Mutations in a minibinder modelled against ElaA

The binder covered a surface of the ElaA protein from Flavobacteriales where a helix rich in aromatic residues lay beside a glycine-containing loop and the start of another helix. Lysine and arginine side chains bordered this patch. All structures and binding outcomes described here were computational estimates, and none was measured.

Target sequence: MPKSSNDLYKFILKKFNQLTVNELYNLLRLRNEVFIVEQKCPYQDLDNKDYKAHHLLIYKEEKLVAYSRIFPEKVSFNEASIGRIIVCKELRSTGLGKILMKKSIESLFAIHGEQPIRIGAQFYAVPFYKKFGFETDGDIYLEDHIEHIEMIRKIY

Starting binder, 90 residues: QRFASEETIKEGFRQVLYFVTEEEEGEAFEAFVDEFVEENFEDLLDILDEESYELLANVKTEEDLAKLAEEIGEDVFDLAFDYLLSKLPQ

Backbone model:
């Protein structure tokens, strides 16, 4: 593997109260850009759960380029979870999504210990999340007219 | 050496993605794969070198596909996953 791509990213992992004002603004701006502006979908992204999360921010050259929100048990699901998974538009097609997913799982374990992780996934994304150790769990459901299914990554 | 048709190359990329995801066919997933290959064809072509192009253009068996996926499967998966993240609401 070329070493240049990993040397270019800076990872920040902080609880909500540890974020600087600028870090908080940057991550919320990125979430708004991707989930609302790009997807043209009125969506209340500020769901009052950010206070309960660790926030993983990935920077390249002082720009926030990827983000995820990490929860302990009993916030979104009985299990710990990862959500708000974003790669900025300009770095899609670079493999950053894989880096983000791996780092999110590692970070969750570092904070909360090794344990099962649950996510909600669009149904057509299932084959991709399986490569990170997730398996489907439960029934298909509709959210915003799109099929979803919960997936769980177990400890074996 | 001959150049394969565009459709042959696109089908090769679809087969690689099916192989690396280990997914059986399904309408929603097939639709995503078709869209991904069409929308990202130029980027997909950039993954190929002369050797992997020849493998892709001449895939006939599952052993051929496994060898091709060993060469380019990670790159195809990474591109597809980044594309997927651009399409997902969370």
């Amino acid at each position: 593997m070329p070493k240049s791509s990993n040397d270019l990213y800076k990872f920040i992992l902080k609880k909500f109260n540890q974020l600087t004002v600028n870090e908080l603004y940057n991550l919320l701006r990125l979430r708004n850009e991707v989930f609302i502006v790009e997807q043209k979908c009125p969506y209340q992204d500020l769901d009052n759960k950010d206070y309960k999360a660790h926030h993983l921010l990935i920077y390249k050259e002082e720009k926030l380029v990827a983000y995820s929100r990490i929860f302990p048990e009993k916030v979104s699901f009985n299990e710990a979870s990862i959500g708000r998974i974003i790669v900025c538009k300009e770095l899609r097609s670079t493999g950053l999504g894989k880096i983000l997913m791996k780092k999110s799982i590692e970070s969750l374990f570092a904070i909360h210990g090794e344990q099962p992780i649950r996510i909600g996934a669009q149904f057509y994304a299932v084959p991709f999340y399986k490569k990170f150790g997730f398996e489907t769990d439960g029934d298909i459901y509709l959210e915003d007219h799109i099929e979803h299914i919960e997936m769980i990554r177990k400890i074996y | 050496q001959r150049f394969a048709s565009e459709e042959t190359i696109k089908e090769g990329f679809r087969q690689v993605l099916y192989f690396v995801t280990e997914e059986e066919e399904g309408e929603a997933f097939e639709a995503f794969v078709d869209e991904f290959v069409e929308e990202n064809f130029e980027d997909l072509l950039d993954i190929l070198d002369e050797e992997s192009y020849e493998l892709l253009a001449n895939v006939k068996t599952e052993e051929d596909l496994a060898k091709l996926a060993e060469e380019i499967g990670e790159d195809v998966f990474d591109l597809a996953f980044d594309y997927l993240l651009s399409k997902l609401p969370q």

The starting design placed its helix 4 along the patch, with further contacts from helices 1 and 2. A script chose the mutations, all of which were in the binder. Each variant was built from and compared with the template, meaning the best design up to that point.

The first variant combined T21V and Y83F. The binder's Thr21, in helix 1, had rested on target Pro127, while Tyr83 in helix 4 had no lasting contact. The pair was predicted to strengthen binding and became the template. Val21 stayed on the proline, Phe83 grazed target Arg92, and binder Ala28 gained a contact with target Tyr124. Exchanging a hydroxyl for a methyl plausibly suited the nonpolar proline ring, although the two mutations were not tested separately.

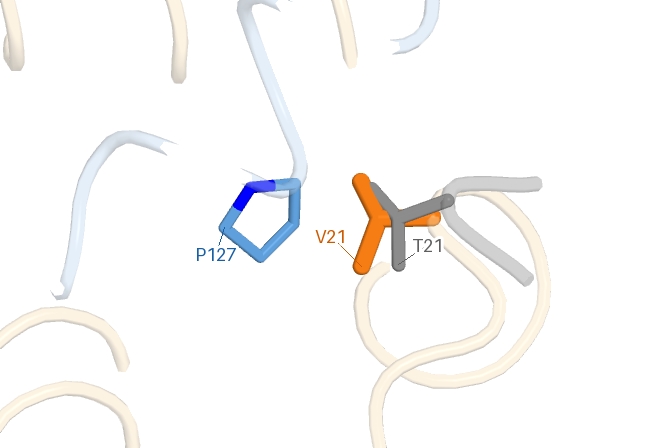
T21V beside target Pro127, with the old side chain in gray, the new one in orange and target residues in blue. Dashes in these pictures mark polar contacts in a single prediction; a bond that most other predictions lack is treated as absent in the text.

F32V altered a helix 2 residue that had lain against the target's Tyr124 and Phe128. Binding was predicted to weaken, and the mutation was dropped. Valine still reached Tyr124 but lost Phe128, which suggested that a larger side chain was needed to span both rings.

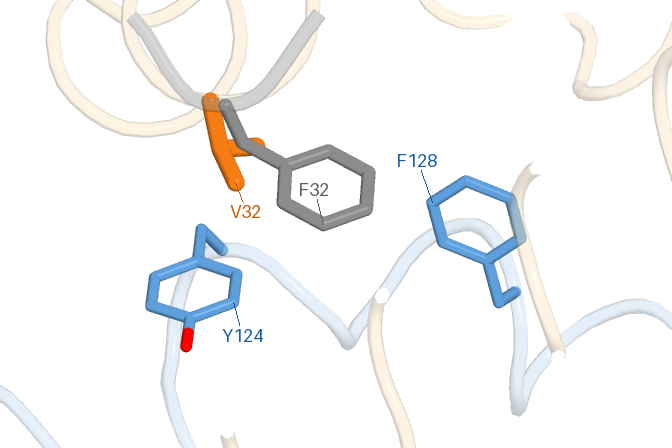
F32V with target Tyr124 and Phe128.

E23R was paired with D82H. The binder's loop residue Glu23 had touched target Pro127. Asp82, in helix 4, had contacted target Arg92 and Gly95 and formed hydrogen bonds to the backbone from Thr94 through Gly97. This variant was predicted to weaken binding greatly and was discarded. It could not be placed reliably on the target, so its contacts were unknown. A carboxylate is well suited to the exposed backbone NH groups at the start of a helix, and histidine probably could not reproduce that arrangement, though Arg23 may also have contributed.

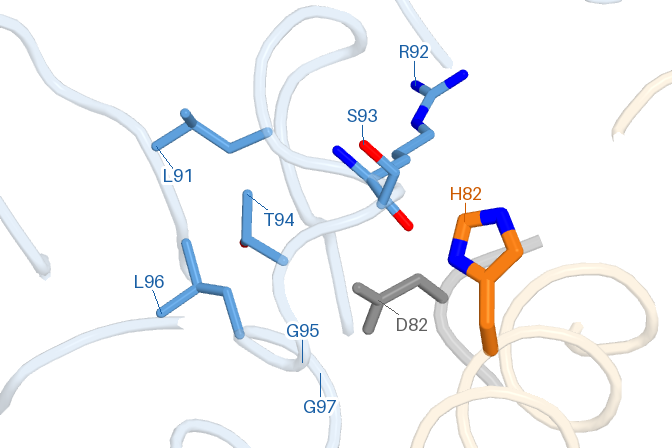
D82H, with the variant laid onto the earlier design's pose, beside target residues Leu91 through Gly97.

In F29M, methionine replaced a helix 2 phenylalanine that had met the target's Tyr124, Pro127 and Phe128. The prediction was for stronger binding, and the mutation joined the template. Met29 touched only Phe128, but binder Val21 now reached that ring too. The flexible side chain may have let its neighbours settle more closely, offsetting its own reduced contact.

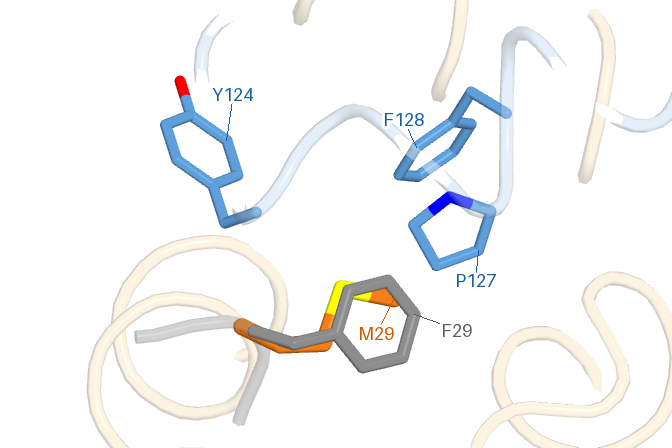
F29M with target Tyr124, Pro127 and Phe128.

D75Q and F77M both lay in helix 4, where Asp75 had formed a salt bridge with target Lys3 and Phe77 had contacted target Phe128, Lys131 and Phe132. Together they were predicted to weaken binding and were not kept. Gln75 had no stable partner, and Met77 lost Phe132. Binder Val20 also lost its backbone hydrogen bond to target Lys131, while binder Gln90 gained a contact with target Gly83. Removing either the charge or the aromatic ring could have accounted for the decline.

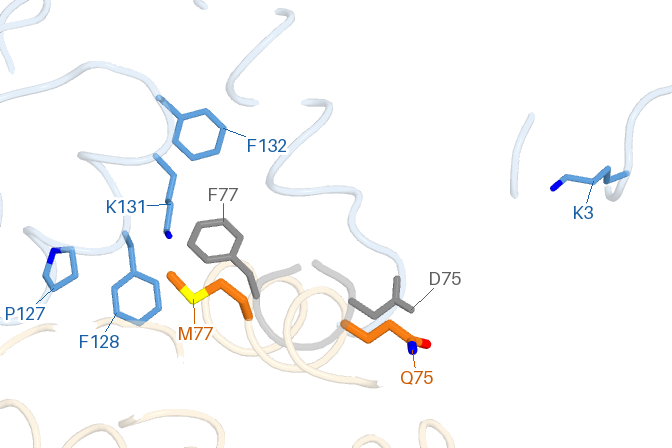
F77M and D75Q with target Lys3, Pro127, Phe128, Lys131 and Phe132.

Another variant carried D43H and L84R. Asp43 in helix 2 had hydrogen-bonded to target Ser93, and Leu84 in helix 4 had nestled against target Tyr124, Ala125 and Phe128. Predicted binding weakened sharply, so the template stood. His43 made no steady contact, and Arg84 only skimmed target Gln122, Tyr124 and Ala125. The binder's Ala28, Phe77 and Phe81 each lost a contact as well. A charged group in a nonpolar site was a likely cause, possibly compounded by the lost hydrogen bond.

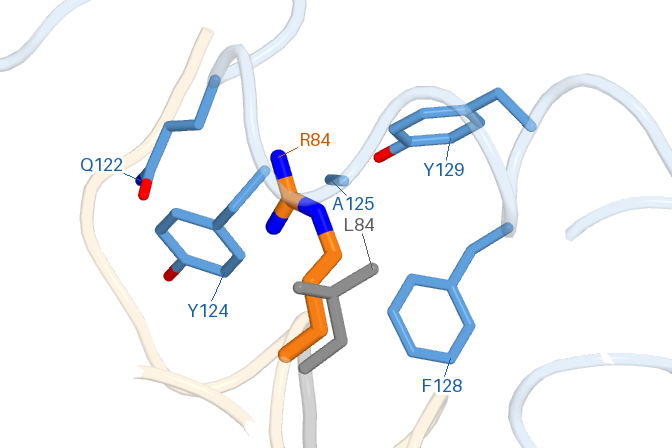
L84R with target Gln122, Tyr124, Ala125, Phe128 and Tyr129.

L88G removed a side chain from the loop after helix 4, where leucine had touched target Gln122. Binding was predicted to remain about the same, and the variant was not adopted. Gly88 formed a backbone hydrogen bond to target Gln39. Either this compensated for the lost packing or the leucine had contributed little.

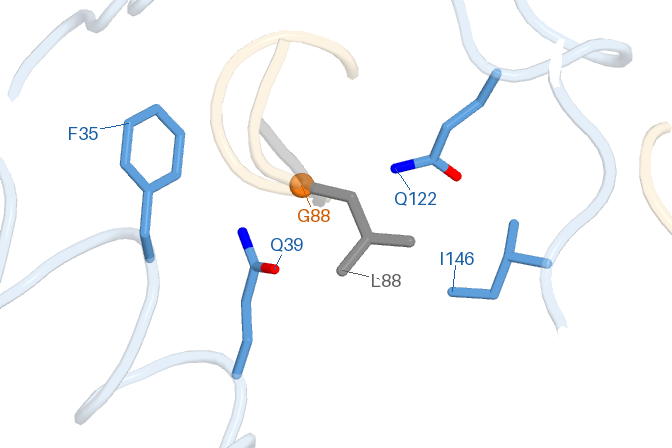
L88G with target Phe35, Gln39, Gln122 and Ile146.

D82W was tested with P89E. Binder Asp82 had been hydrogen-bonded to the backbone of target Thr94, Gly95 and Gly97, and Pro89, in the terminal loop, had brushed target Phe35 and Gln39. The combination was predicted to weaken binding severely and was set aside. Trp82 contacted a broad area, including target Ile85, Val87, Leu100 and Met101, but made none of the aspartate's hydrogen bonds. Glu89 made only glancing contacts. Elsewhere, binder Met29 lost target Phe128 and binder Asp43 lost target Ser93, although other contacts appeared. Added nonpolar surface apparently did not make up for the backbone bonds, but the effect of P89E could not be separated.

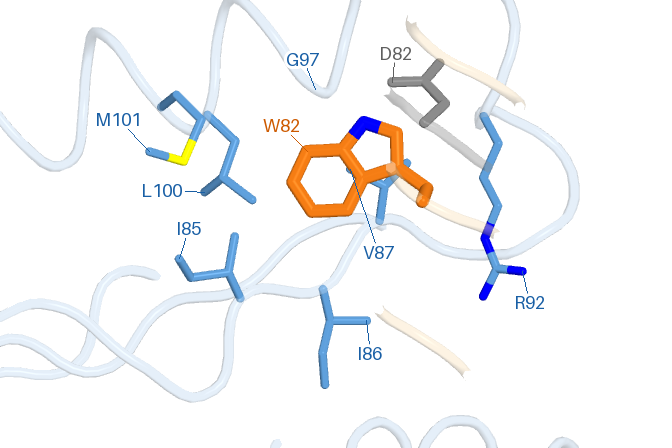
D82W with target Ile85, Ile86, Val87, Arg92, Gly97, Leu100 and Met101.

L88G then reappeared alongside L79I. In the template, Leu79 of helix 4 had leaned on target Ser93, and Leu88 on target Gln122. Stronger binding was predicted, and both mutations were carried forward. Ile79 remained on Ser93, while Gly88 lightly touched target Phe35, Gln39 and Gln122. Binder Glu22 gained a salt bridge to target Lys131, Met29 reached target Pro127, and Ala28 shifted from target Tyr124 to Phe123. Because L88G alone had made little difference, the gain probably came from L79I or from the combination, perhaps through a small repositioning of the binder.

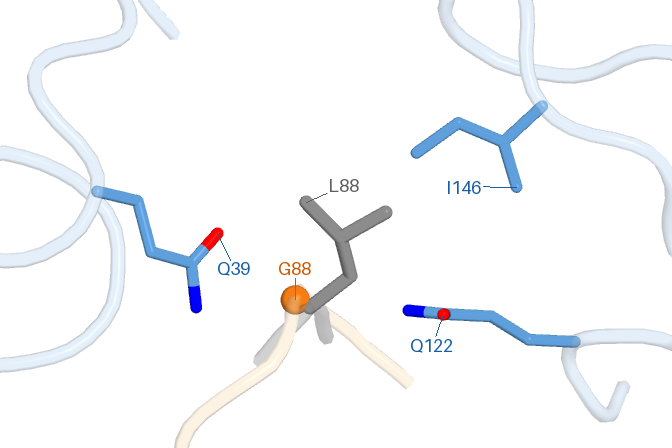
L88G with target Gln39, Gln122 and Ile146.

E23K and I79M changed the binder residues lying on target Pro127 and Ser93, respectively. They left predicted binding essentially unchanged and were not retained. Lys23 had no steady contact, whereas Met79 kept Ser93. The Glu22 salt bridge disappeared, as did the bond from binder Asp82 to the Ser93 backbone, and binder Ala28 returned to target Tyr124. Tolerance of a positive charge at position 23 suggested that D82H had been the more damaging partner of E23R.

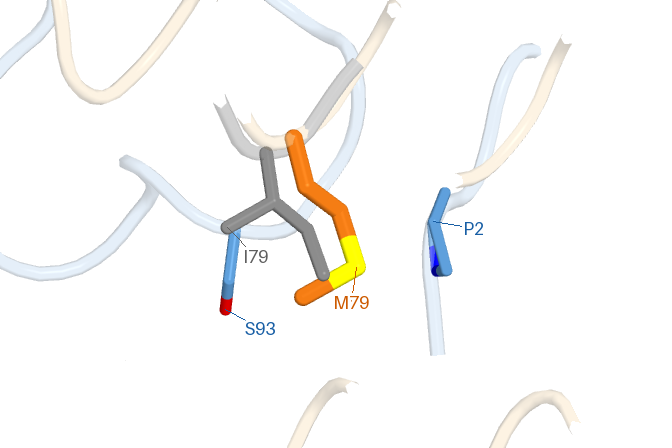
I79M with target Pro2 and Ser93.

F32W and F77Y enlarged two aromatic residues of the binder. Phe32 had contacted target Tyr124 and Phe128, and Phe77 had contacted target Phe128, Lys131 and Phe132. A large weakening of binding was predicted, and neither mutation was kept. Trp32 retained both partners. Tyr77 gained a hydrogen bond to the Phe128 backbone but lost Phe132, and the salt bridge from binder Glu22 was also lost. Crowding or burial of the new hydroxyl may have been responsible, though these modest contact changes did not explain the size of the effect.

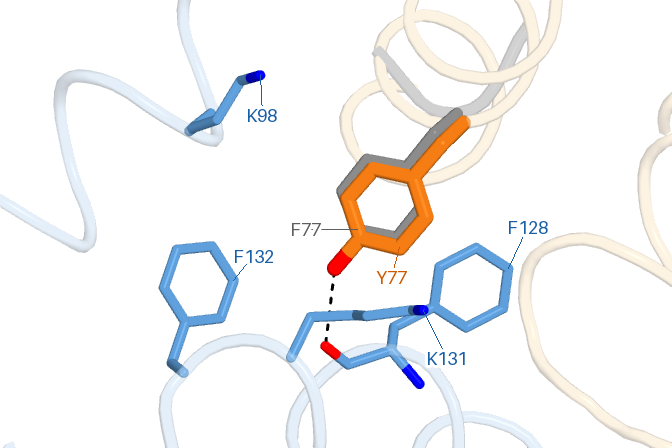
F77Y with target Lys98, Phe128, Lys131 and Phe132.

L17Y was combined with D78E. Leu17 in helix 1 had touched target Phe128, while Asp78 in helix 4 had sat against target Gly95 and formed a salt bridge with Lys98. This pair was predicted to weaken binding drastically and was rejected. No dependable binding pose emerged. Both replacements were larger than the originals and may have overfilled their sites, but neither could be singled out.

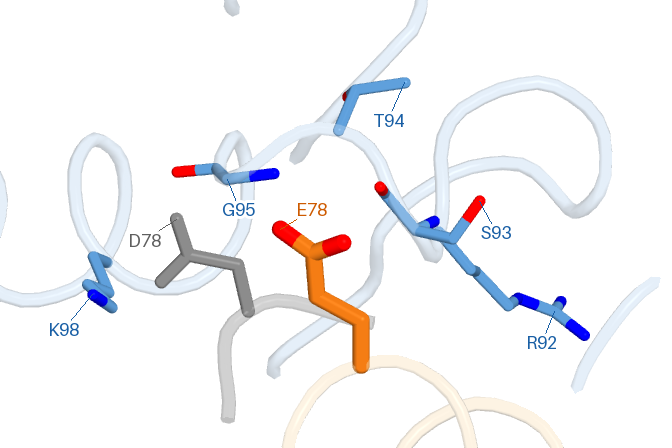
D78E with target Arg92, Ser93, Thr94, Gly95 and Lys98.

E62D shortened a helix 4 residue that had made no steady contact with the target. Predicted binding barely moved, and the template was retained. Asp62 likewise stayed clear of the target, as expected for a conservative exchange away from the interface.

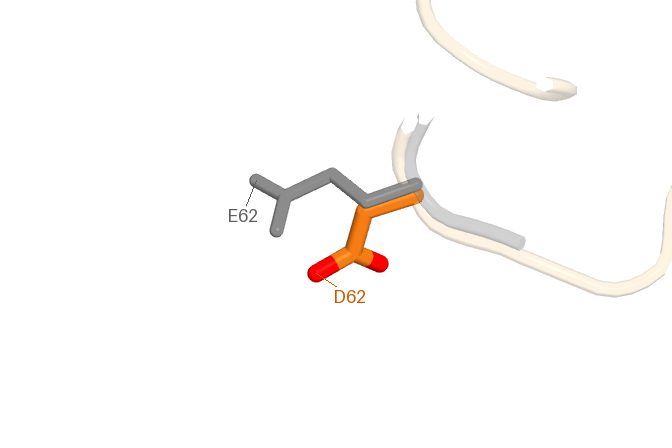
E62D, with no target residue close enough to be drawn.

E23A, E30Q and E71K replaced three binder glutamates. Glu23 had rested on target Pro127, whereas Glu30 in helix 2 and Glu71 in helix 4 had no lasting partners. The set was predicted to strengthen binding and became the template. Ala23 kept the proline contact, and Gln30 and Lys71 remained unengaged. Binder Ala28 moved from target Phe123 to Tyr124, and Met29 lost Pro127. These contacts did not explain the gain, which might have reflected reduced repulsion within the acidic binder.

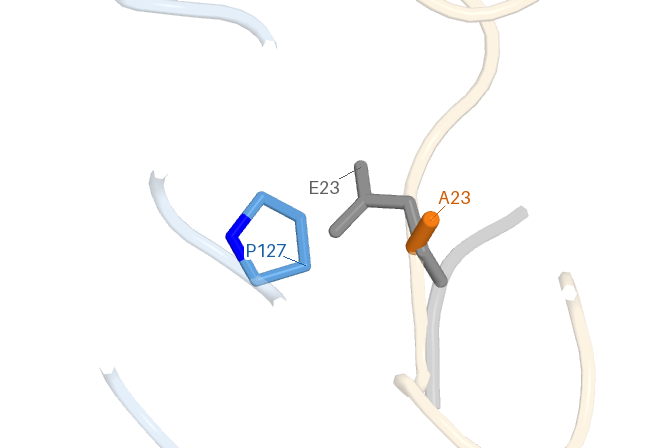
E23A with target Pro127.

A28N and K87P were introduced together. Ala28 in helix 2 had contacted target Tyr124, and Lys87, at the end of helix 4, had brushed target Gln39, Gln122 and Tyr124. The variant was predicted to weaken binding and was not carried forward. Asn28 lay on target Phe123 instead, Pro87 only grazed Tyr124, and binder Ser86 lost its backbone hydrogen bond to target Gln39. Proline may have distorted the end of the helix, or the polar asparagine may have suited the aromatic surface less well.

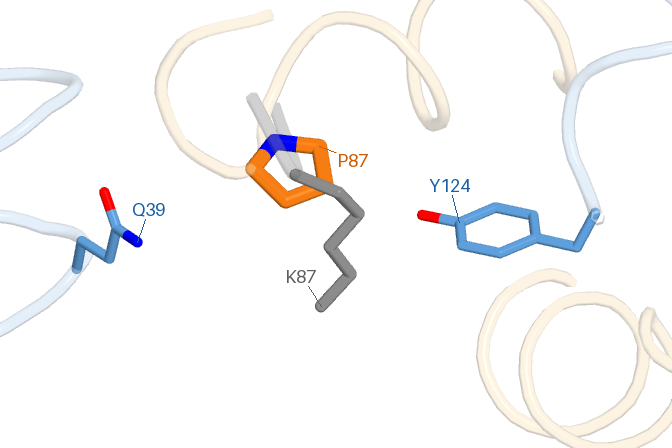
K87P with target Gln39 and Tyr124.

E22D shortened a binder loop residue that, in this template, only just reached target Lys131. No appreciable change in binding was predicted, so the mutation was left out. Asp22 had no steady contact, and binder Met29 gained one with target Tyr124. The intermittent interaction with Lys131 therefore seemed dispensable.

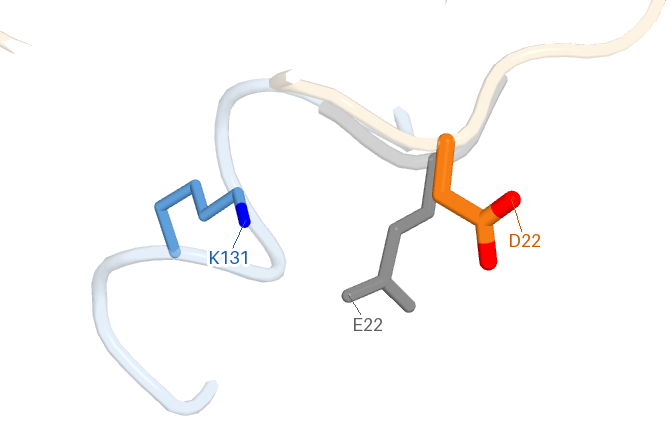
E22D with target Lys131.

The best design overall was the template formed by adding E23A, E30Q and E71K to the earlier T21V, Y83F, F29M, L79I and L88G. It had a confidently modelled interface and was predicted to bind much more strongly than the starting design.

Final binder sequence: QRFASEETIKEGFRQVLYFVVEAEEGEAMQAFVDEFVEENFEDLLDILDEESYELLANVKTEEDLAKLAEKIGEDVFDIAFDFLLSKGPQ

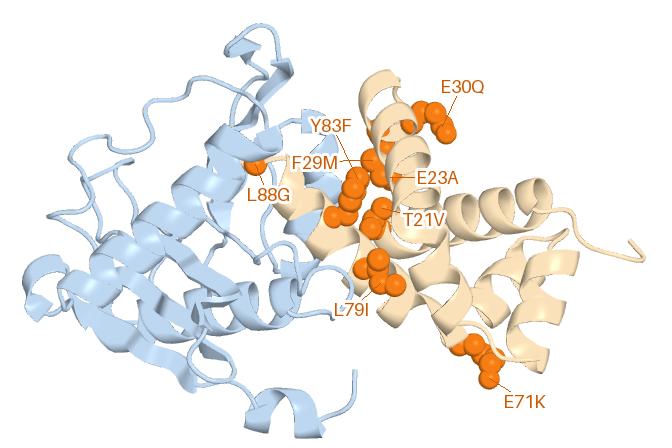
The final complex, with the target in pale blue, the binder in pale orange and the side chains that differ from the start as orange spheres.

Overall, the predictions favored a close-fitting nonpolar cluster around the target's Tyr124, Pro127 and Phe128. The binder supplied it through Leu17, Val21, Met29, Phe32, Phe77 and Leu84. Binder Phe81, never mutated, extended the cluster to target Met101, Tyr129 and Phe132. Single mutations supported methionine over phenylalanine at position 29 and phenylalanine over valine at position 32.

At the target loop from Arg92 to Gly95 and the adjoining helix, the predictions favored short acidic side chains. Binder Asp82 engaged the backbone, Asp78 paired with target Lys98, and Asp43 bonded to target Ser93, which also contacted the nonpolar Ile79. Binder positions 22, 23, 62 and 88 were more permissive. The changes to avoid, judged mostly from paired mutations, were bulky replacements for Asp82, charge at position 84, substitution of Phe77, enlargement of residues 17, 32 or 78, and proline at position 87.